Editing an antibody Fv against an Afipia DUF2019 protein

The target was a DUF2019 domain-containing protein from Afipia: MSRRIELETASVEDLVALFADIAVKQNAALENIRSSEYNRLYGEMEEVAAQLKSREGDQRRALLPLYTHPNPTVRFKAAIATLALAPREARDVLQLIKDRKEYPIAMNASQMLRAVDEGRYIPT

The starting Fv, with its heavy chain (HC) and light chain (LC) each numbered sequentially, was: VH: EVQLVESGGGLVQPGGSLRLSCAASGFDLSYYLMHWVRQAPGKGLEWVASIFSDLDITYYADSVKGRFTISADTSKNTAYLQMNSLRAEDTAVYYCARSTFPPGKPFGRGFDYWGQGTLVTVSS VL: DIQMTQSPSSLSASVGDRVTITCRASQSIGDELAWYQQKPGKAPKLLIYSASTLQSGVPSRFSGSRSGTDFTLTISSLQPEDFATYYCQQNIIVSGTYTFGQGTKVEIK

Computed backbone of the complex, before any changes:
Amino acid sequence: MSRRIELETASVEDLVALFADIAVKQNAALENIRSSEYNRLYGEMEEVAAQLKSREGDQRRALLPLYTHPNPTVRFKAAIATLALAPREARDVLQLIKDRKEYPIAMNASQMLRAVDEGRYIPT
Amino acid sequence: EVQLVESGGGLVQPGGSLRLSCAASGFDLSYYLMHWVRQAPGKGLEWVASIFSDLDITYYADSVKGRFTISADTSKNTAYLQMNSLRAEDTAVYYCARSTFPPGKPFGRGFDYWGQGTLVTVSS
Amino acid sequence: DIQMTQSPSSLSASVGDRVTITCRASQSIGDELAWYQQKPGKAPKLLIYSASTLQSGVPSRFSGSRSGTDFTLTISSLQPEDFATYYCQQNIIVSGTYTFGQGTKVEIK
């Protein structure tokens, strides 16, 4: 409840910074096999993305500059969050993570691209 | 329907070589982790090797590293285990298995489909 | 490598008994643990994944739980078809290692 209120008042710029910070921490949790930490952070990121989506004009578009972030988990999460808004550009980000073999997230990129292509995942 | 069929087991002398095959149907093995698991007579399960062939990622147990090679031919939807420098302790039933992980999460299910196994006997 | 220690190595129980099998990981693996059932001459069958999630088609008498690095498989009311050997397995896909416990043989009295 209180976290939701704080997100509702945060600027788009602050939400984007928070999104990137969460993704960096998810990358560290991934590398250190801290699955409960990763899952908690997954929920926090969903709340930030939902807040951006609820803003006028769908402010997830403000995540697009994260496509060039040095951390591959940040790029991956930004691409996933924007598949509905910028489908070609988001897919190119996922493909590049695959092509560069940026492990371990490259496996998730491979599976996501296949799921989208086969209609098993419908971006919203 | 998902199905895995192993073949290529048999009797071999110590120091010999053998290649096992795992023919997959009902899914594209390129986008799943494929595994070899062995079970010596009267003993427990031992993981041997894994491949994610879309990214050419392989993993090996220490007991087989340098002697065994896992590979896949995606045009035949088949995984292979090339076993060299075989030892008596490699005598086992060799199972092929599949696992996956959900898009966007690095954590997934256990081995959800298994073949019926193929027997390898290394006589000393 | 992550070691998985099961106990007991074997047990005997009667139909209708509550059976508990434990598995301890040598380090934190989160919820990345699976349980398998294996009957003689057959391939293993996945029962539980993610520590506590029941695989489709598995009877509800099977359940799994976690407390830290200790994991438990419970059969609430043992049936004759539950005579088998049970294995735990850590399956942290990202690490690329998949270690099994040594197994627990469940015998029906």

Every structure here was modeled, and every verdict on binding was computed from those models rather than measured.

The first mutant changed HC proline 106 to arginine in CDR-H3, and its predicted affinity was lower than that of the starting design. The proline had rested against the target's Leu30 and Tyr38, whereas the arginine could not be placed reliably. A long, charged side chain probably suited that hydrophobic patch poorly, and the starting sequence remained the working design.

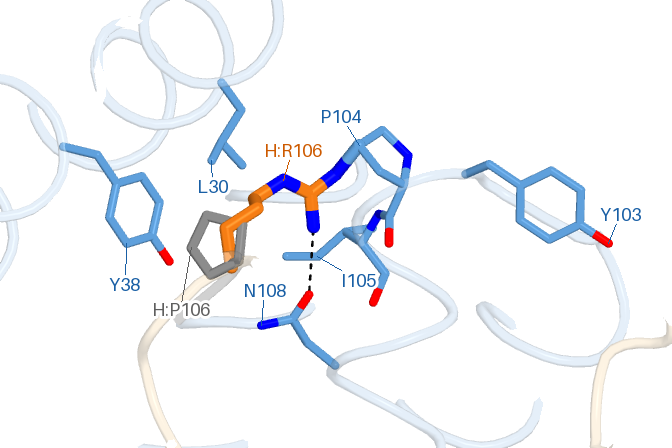
HC proline 106 (gray) to arginine (orange), with target residues in blue, including Leu30, Tyr38 and Asn108. Here and below, any dashes link polar atoms that lie close in one sampled model; only those that persist from model to model count as bonds in the text.

With HC lysine 105 changed to tyrosine, the binder was predicted to rank above the working design. The lysine had lain against target Tyr42. The tyrosine instead packed against Tyr38 and Asn39 and hydrogen bonded to Asn39, keeping the backbone bond to Asn108. A ring with a polar tip apparently matched this mixed aromatic and amide surface. The edit was carried forward.

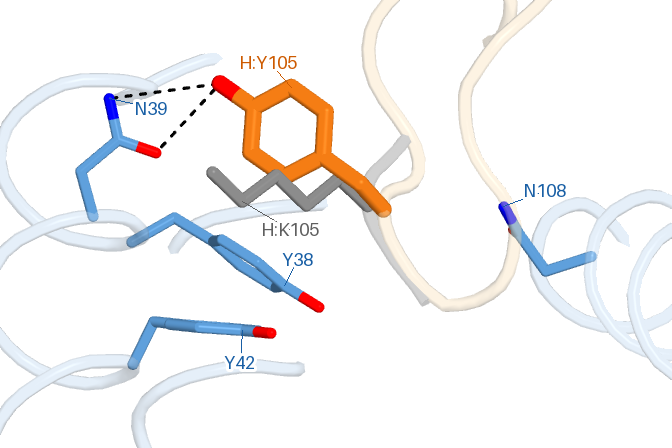
HC lysine 105 to tyrosine, with target Tyr38, Asn39, Tyr42 and Asn108.

The mutant taking HC tyrosine 105 to tryptophan was modeled to bind more loosely than the working design. The backbone bond to target Asn108 survived, but the side chain's contacts with Tyr38 and Asn39 disappeared, and new hydrogen bonds elsewhere did not compensate. The larger indole probably could not settle where the phenol had, so tyrosine stayed.

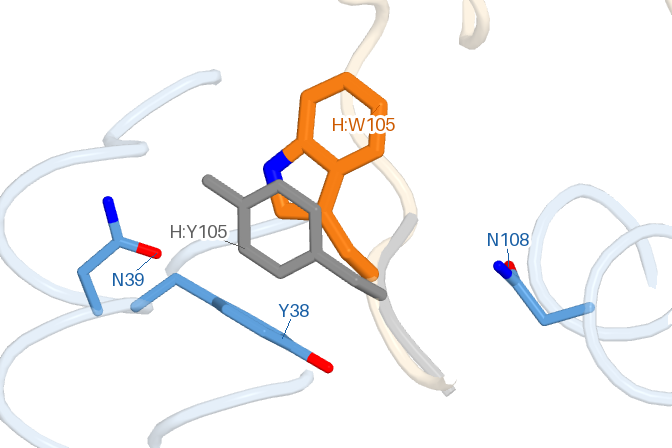
HC tyrosine 105 to tryptophan, beside target Tyr38, Asn39 and Asn108.

The expected effect of HC isoleucine 57 to leucine together with HC tyrosine 105 to leucine was weaker binding. In CDR-H2, Leu57 touched target Tyr103 and Met107 just as isoleucine had. HC Leu105 met target Tyr38 and Tyr42 but gave up Asn39, while HC Pro103 lost target Met112 and Ala115. Position 105 looked the likelier cause, though the pairing left that unproven. Neither edit was kept.

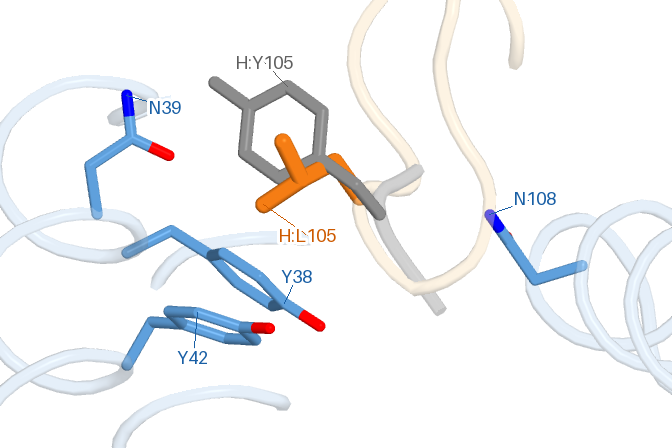
HC tyrosine 105 to leucine, with target Tyr38, Asn39, Tyr42 and Asn108.

With HC isoleucine 57 to arginine and LC serine 95 to leucine installed, the Fv was predicted to be a superior binder. HC Arg57 stayed against target Tyr103 but let go of Met107. In CDR-L3, Leu95 reached target Ile33, where serine had made no lasting contact. Added hydrophobic burial or arginine's attraction to aromatic rings could have helped, but their shares could not be separated. Both edits joined the working design.

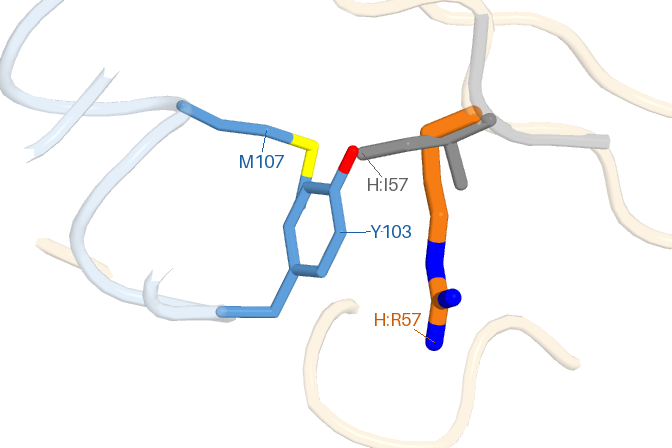
HC isoleucine 57 to arginine, near target Tyr103 and Met107.

For HC leucine 33 to glycine in CDR-H1, computed affinity was far lower than the working design's. The leucine had only grazed target Met107, and glycine made no steady contact. The wider changes were more telling: HC Phe52 came away from target Ser110 and Gln111, and HC Asp28 lost its salt bridge to target Arg114. The leucine, which was retained, probably braced the surrounding loops.

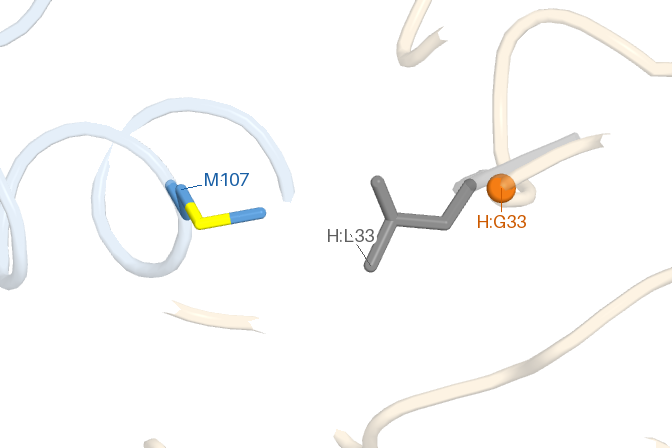
HC leucine 33 to glycine, with target Met107.

Changing HC tyrosine 105 to serine put the binder below the working design in predicted binding. Serine still touched target Tyr38 and kept the backbone bond to Asn108, but lost both packing and hydrogen bonding with Asn39. A hydroxyl alone seemed insufficient without the ring to carry it outward, and the edit was dropped.

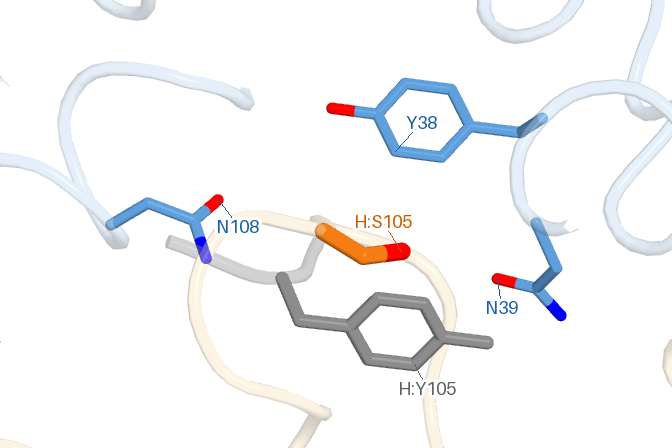
HC tyrosine 105 to serine, alongside target Tyr38, Asn39 and Asn108.

The sequence containing HC tyrosine 31 to glycine and LC leucine 95 to phenylalanine was predicted to hold the target more loosely. HC Gly31 preserved the backbone bond to target Gln111 but had no ring to lay against Arg114, although other HC residues picked up polar contacts with that arginine. LC Phe95 contacted target Ile33 as leucine had. Either the missing HC ring or the added LC bulk could have been responsible, and both edits were discarded.

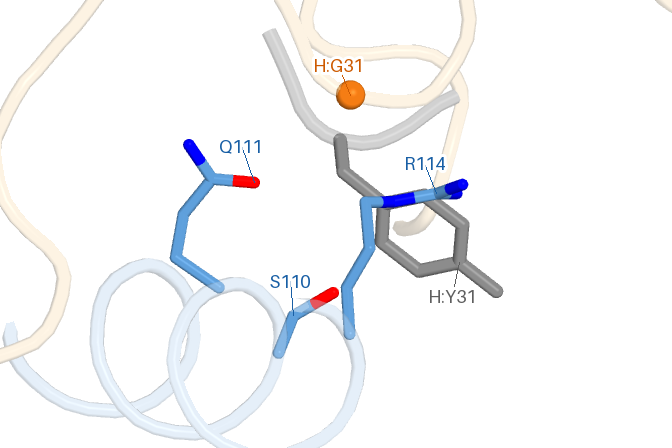
HC tyrosine 31 to glycine, with target Ser110, Gln111 and Arg114.

The modeled effect of HC threonine 100 to valine plus LC aspartate 31 to valine was that binding got neither appreciably stronger nor weaker. HC Val100 lost the threonine's hydrogen bond to target Gln111. In CDR-L1, Val31 kept the bond to target Ser35, which ran through the backbone. Neither polar side chain seemed essential, unless opposing effects canceled. The working design stayed unchanged.

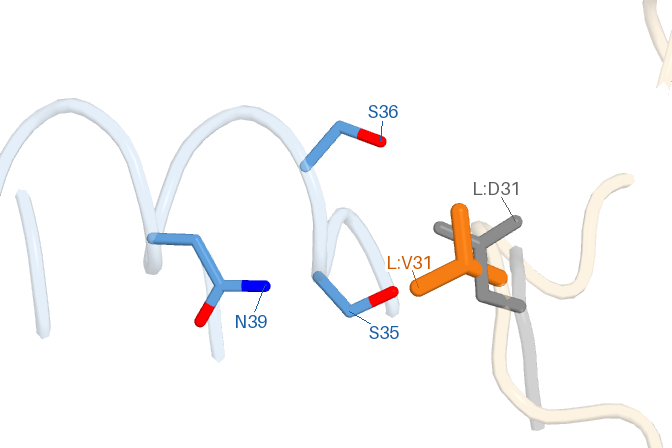
LC aspartate 31 to valine, near target Ser35, Ser36 and Asn39.

With HC glycine 104 to valine in place, the mutant was expected to be a roughly equivalent binder. Glycine's backbone bond to target Lys77 gave way to glancing contacts with Tyr38, Tyr42, Lys77, Ile80 and Met112. Elsewhere, backbone hydrogen bonds appeared while the HC Asp28 salt bridge vanished. There seemed to be room for valine but no snug fit, and glycine stayed.

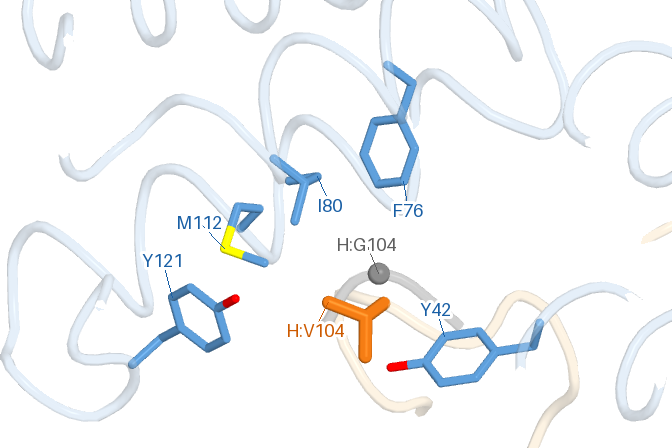
HC glycine 104 to valine, among target Tyr42, Phe76, Ile80, Met112 and Tyr121.

The HC proline 106 to glycine mutant had a much lower predicted affinity than the working design. Proline's packing against target Leu30 and Tyr38 dwindled to faint contacts with those residues and Asn108. Glycine removed hydrophobic surface and probably loosened the loop as well. Together with the arginine result, this suggested a need for proline's compact, rigid ring, which was kept.

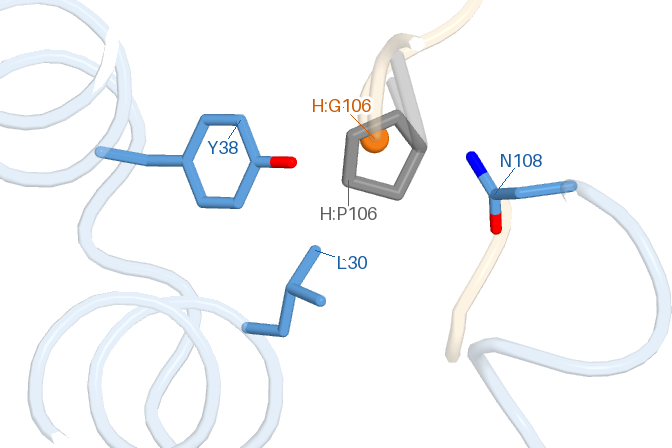
HC proline 106 to glycine, with target Leu30, Tyr38 and Asn108.

With LC isoleucine 92 changed to valine, the mutant's computed binding ranked above the working design's. This CDR-L3 position contacted target Ile33 before and after. Neighboring LC Ile93 gained contact with target Met107, while HC Thr100 lost its bond to target Gln111. Trimming one carbon may have let the loop sit better, though the contacts did not settle the reason. The edit was carried forward.

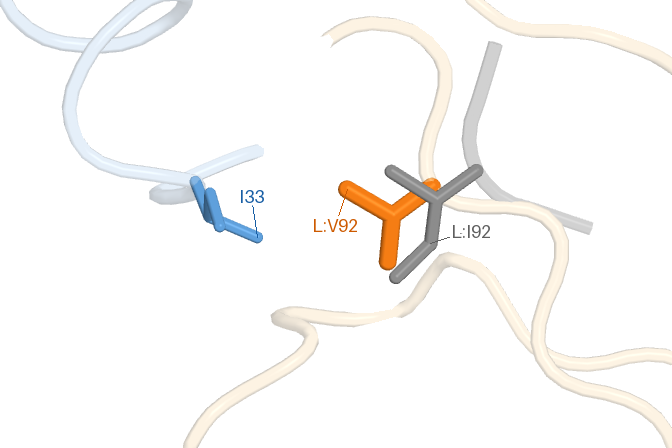
LC isoleucine 92 to valine, beside target Ile33.

The sequence with HC phenylalanine 101 changed to isoleucine was predicted to bind about as tightly as the working design. Isoleucine covered the same target residues, Met107 and Gln111, and added a backbone bond to Gln111, amid gains and losses elsewhere. This CDR-H3 site apparently accepted a nonpolar side chain with or without a ring. Phenylalanine was retained.

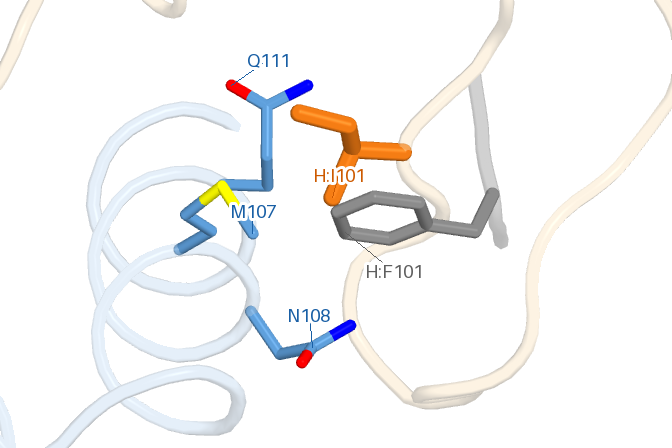
HC phenylalanine 101 to isoleucine, with target Met107, Asn108 and Gln111.

The computed effect of HC phenylalanine 101 to tyrosine was to weaken binding. Tyrosine kept target Met107, shifted its other packing from Gln111 to Asn108, and gained a hydrogen bond to Asn108 and a backbone bond to Gln111. Meanwhile, HC Tyr105 lost a contact with target Tyr42. Accommodating the hydroxyl may have cost more than the new bonds repaid, and the edit was left out.

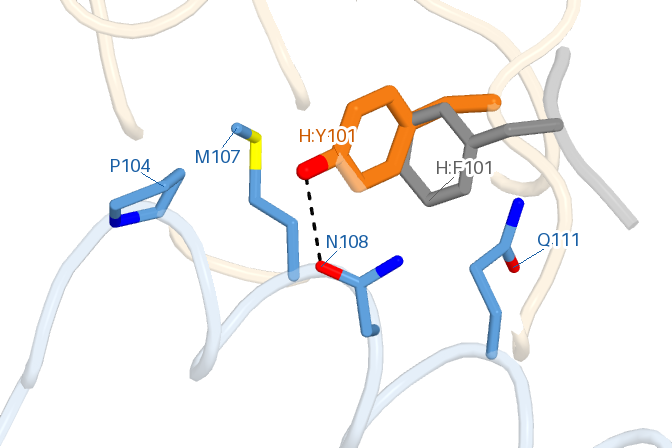
HC phenylalanine 101 to tyrosine, near target Pro104, Met107, Asn108 and Gln111.

With HC tyrosine 31 to histidine installed, the Fv was predicted to be an inferior binder. Histidine preserved the backbone bond to target Gln111 and the packing against Arg114, and even added a hydrogen bond to Glu118. Those contacts did not explain the decline, although farther away LC Asp31 lost its bond to target Ser36 and LC Val94 left target Ile33. Tyrosine stayed.

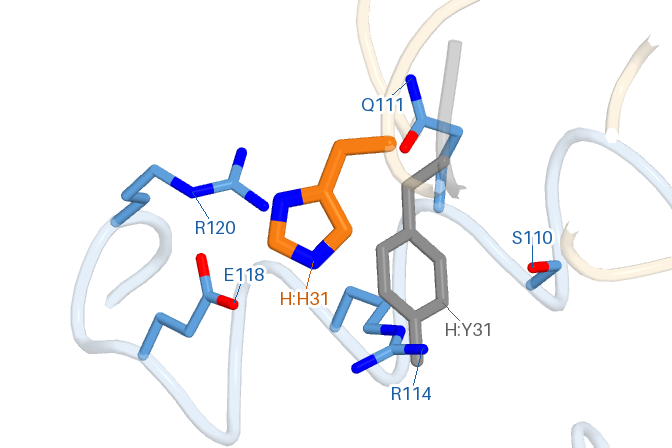
HC tyrosine 31 to histidine, with target residues including Gln111, Arg114 and Glu118.

The best design overall combined HC isoleucine 57 to arginine, HC lysine 105 to tyrosine, LC isoleucine 92 to valine and LC serine 95 to leucine. Its interface was modeled confidently, and it was predicted to bind far better than the start. Its sequence was: VH: EVQLVESGGGLVQPGGSLRLSCAASGFDLSYYLMHWVRQAPGKGLEWVASIFSDLDRTYYADSVKGRFTISADTSKNTAYLQMNSLRAEDTAVYYCARSTFPPGYPFGRGFDYWGQGTLVTVSS VL: DIQMTQSPSSLSASVGDRVTITCRASQSIGDELAWYQQKPGKAPKLLIYSASTLQSGVPSRFSGSRSGTDFTLTISSLQPEDFATYYCQQNVIVLGTYTFGQGTKVEIK

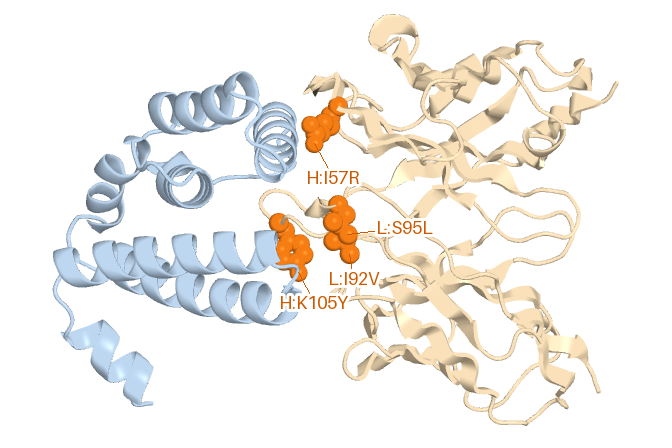
The final complex, with the target pale blue, the binder pale orange and the side chains differing from the start as orange spheres.

The predictions favored a CDR-H3 that fitted rings against the target's Leu30, Tyr38, Asn39 and Tyr42: tyrosine at HC 105 for packing plus a hydrogen bond, and proline at HC 106, alongside the untested HC Phe107. Around target Met107, they favored nonpolar phenylalanine or isoleucine at HC 101 and leucine at HC 33, probably supporting HC Phe52. Target Ile33 suited aliphatic side chains, with valine at LC 92 and leucine at LC 95, the latter favored jointly with HC Arg57 against target Tyr103. HC Tyr31 and Asp28 engaged target Arg114, while the unedited HC Asp54 and Leu55 held the region around target Lys98.

The models argued most strongly against glycine at HC 33 or 106. They also disfavored arginine at HC 106, tryptophan or serine at HC 105, tyrosine at HC 101 and histidine at HC 31. Extra hydrogen bonds alone were a poor guide to predicted affinity, which seemed to depend more on side chains that fitted closely and kept the loops in shape.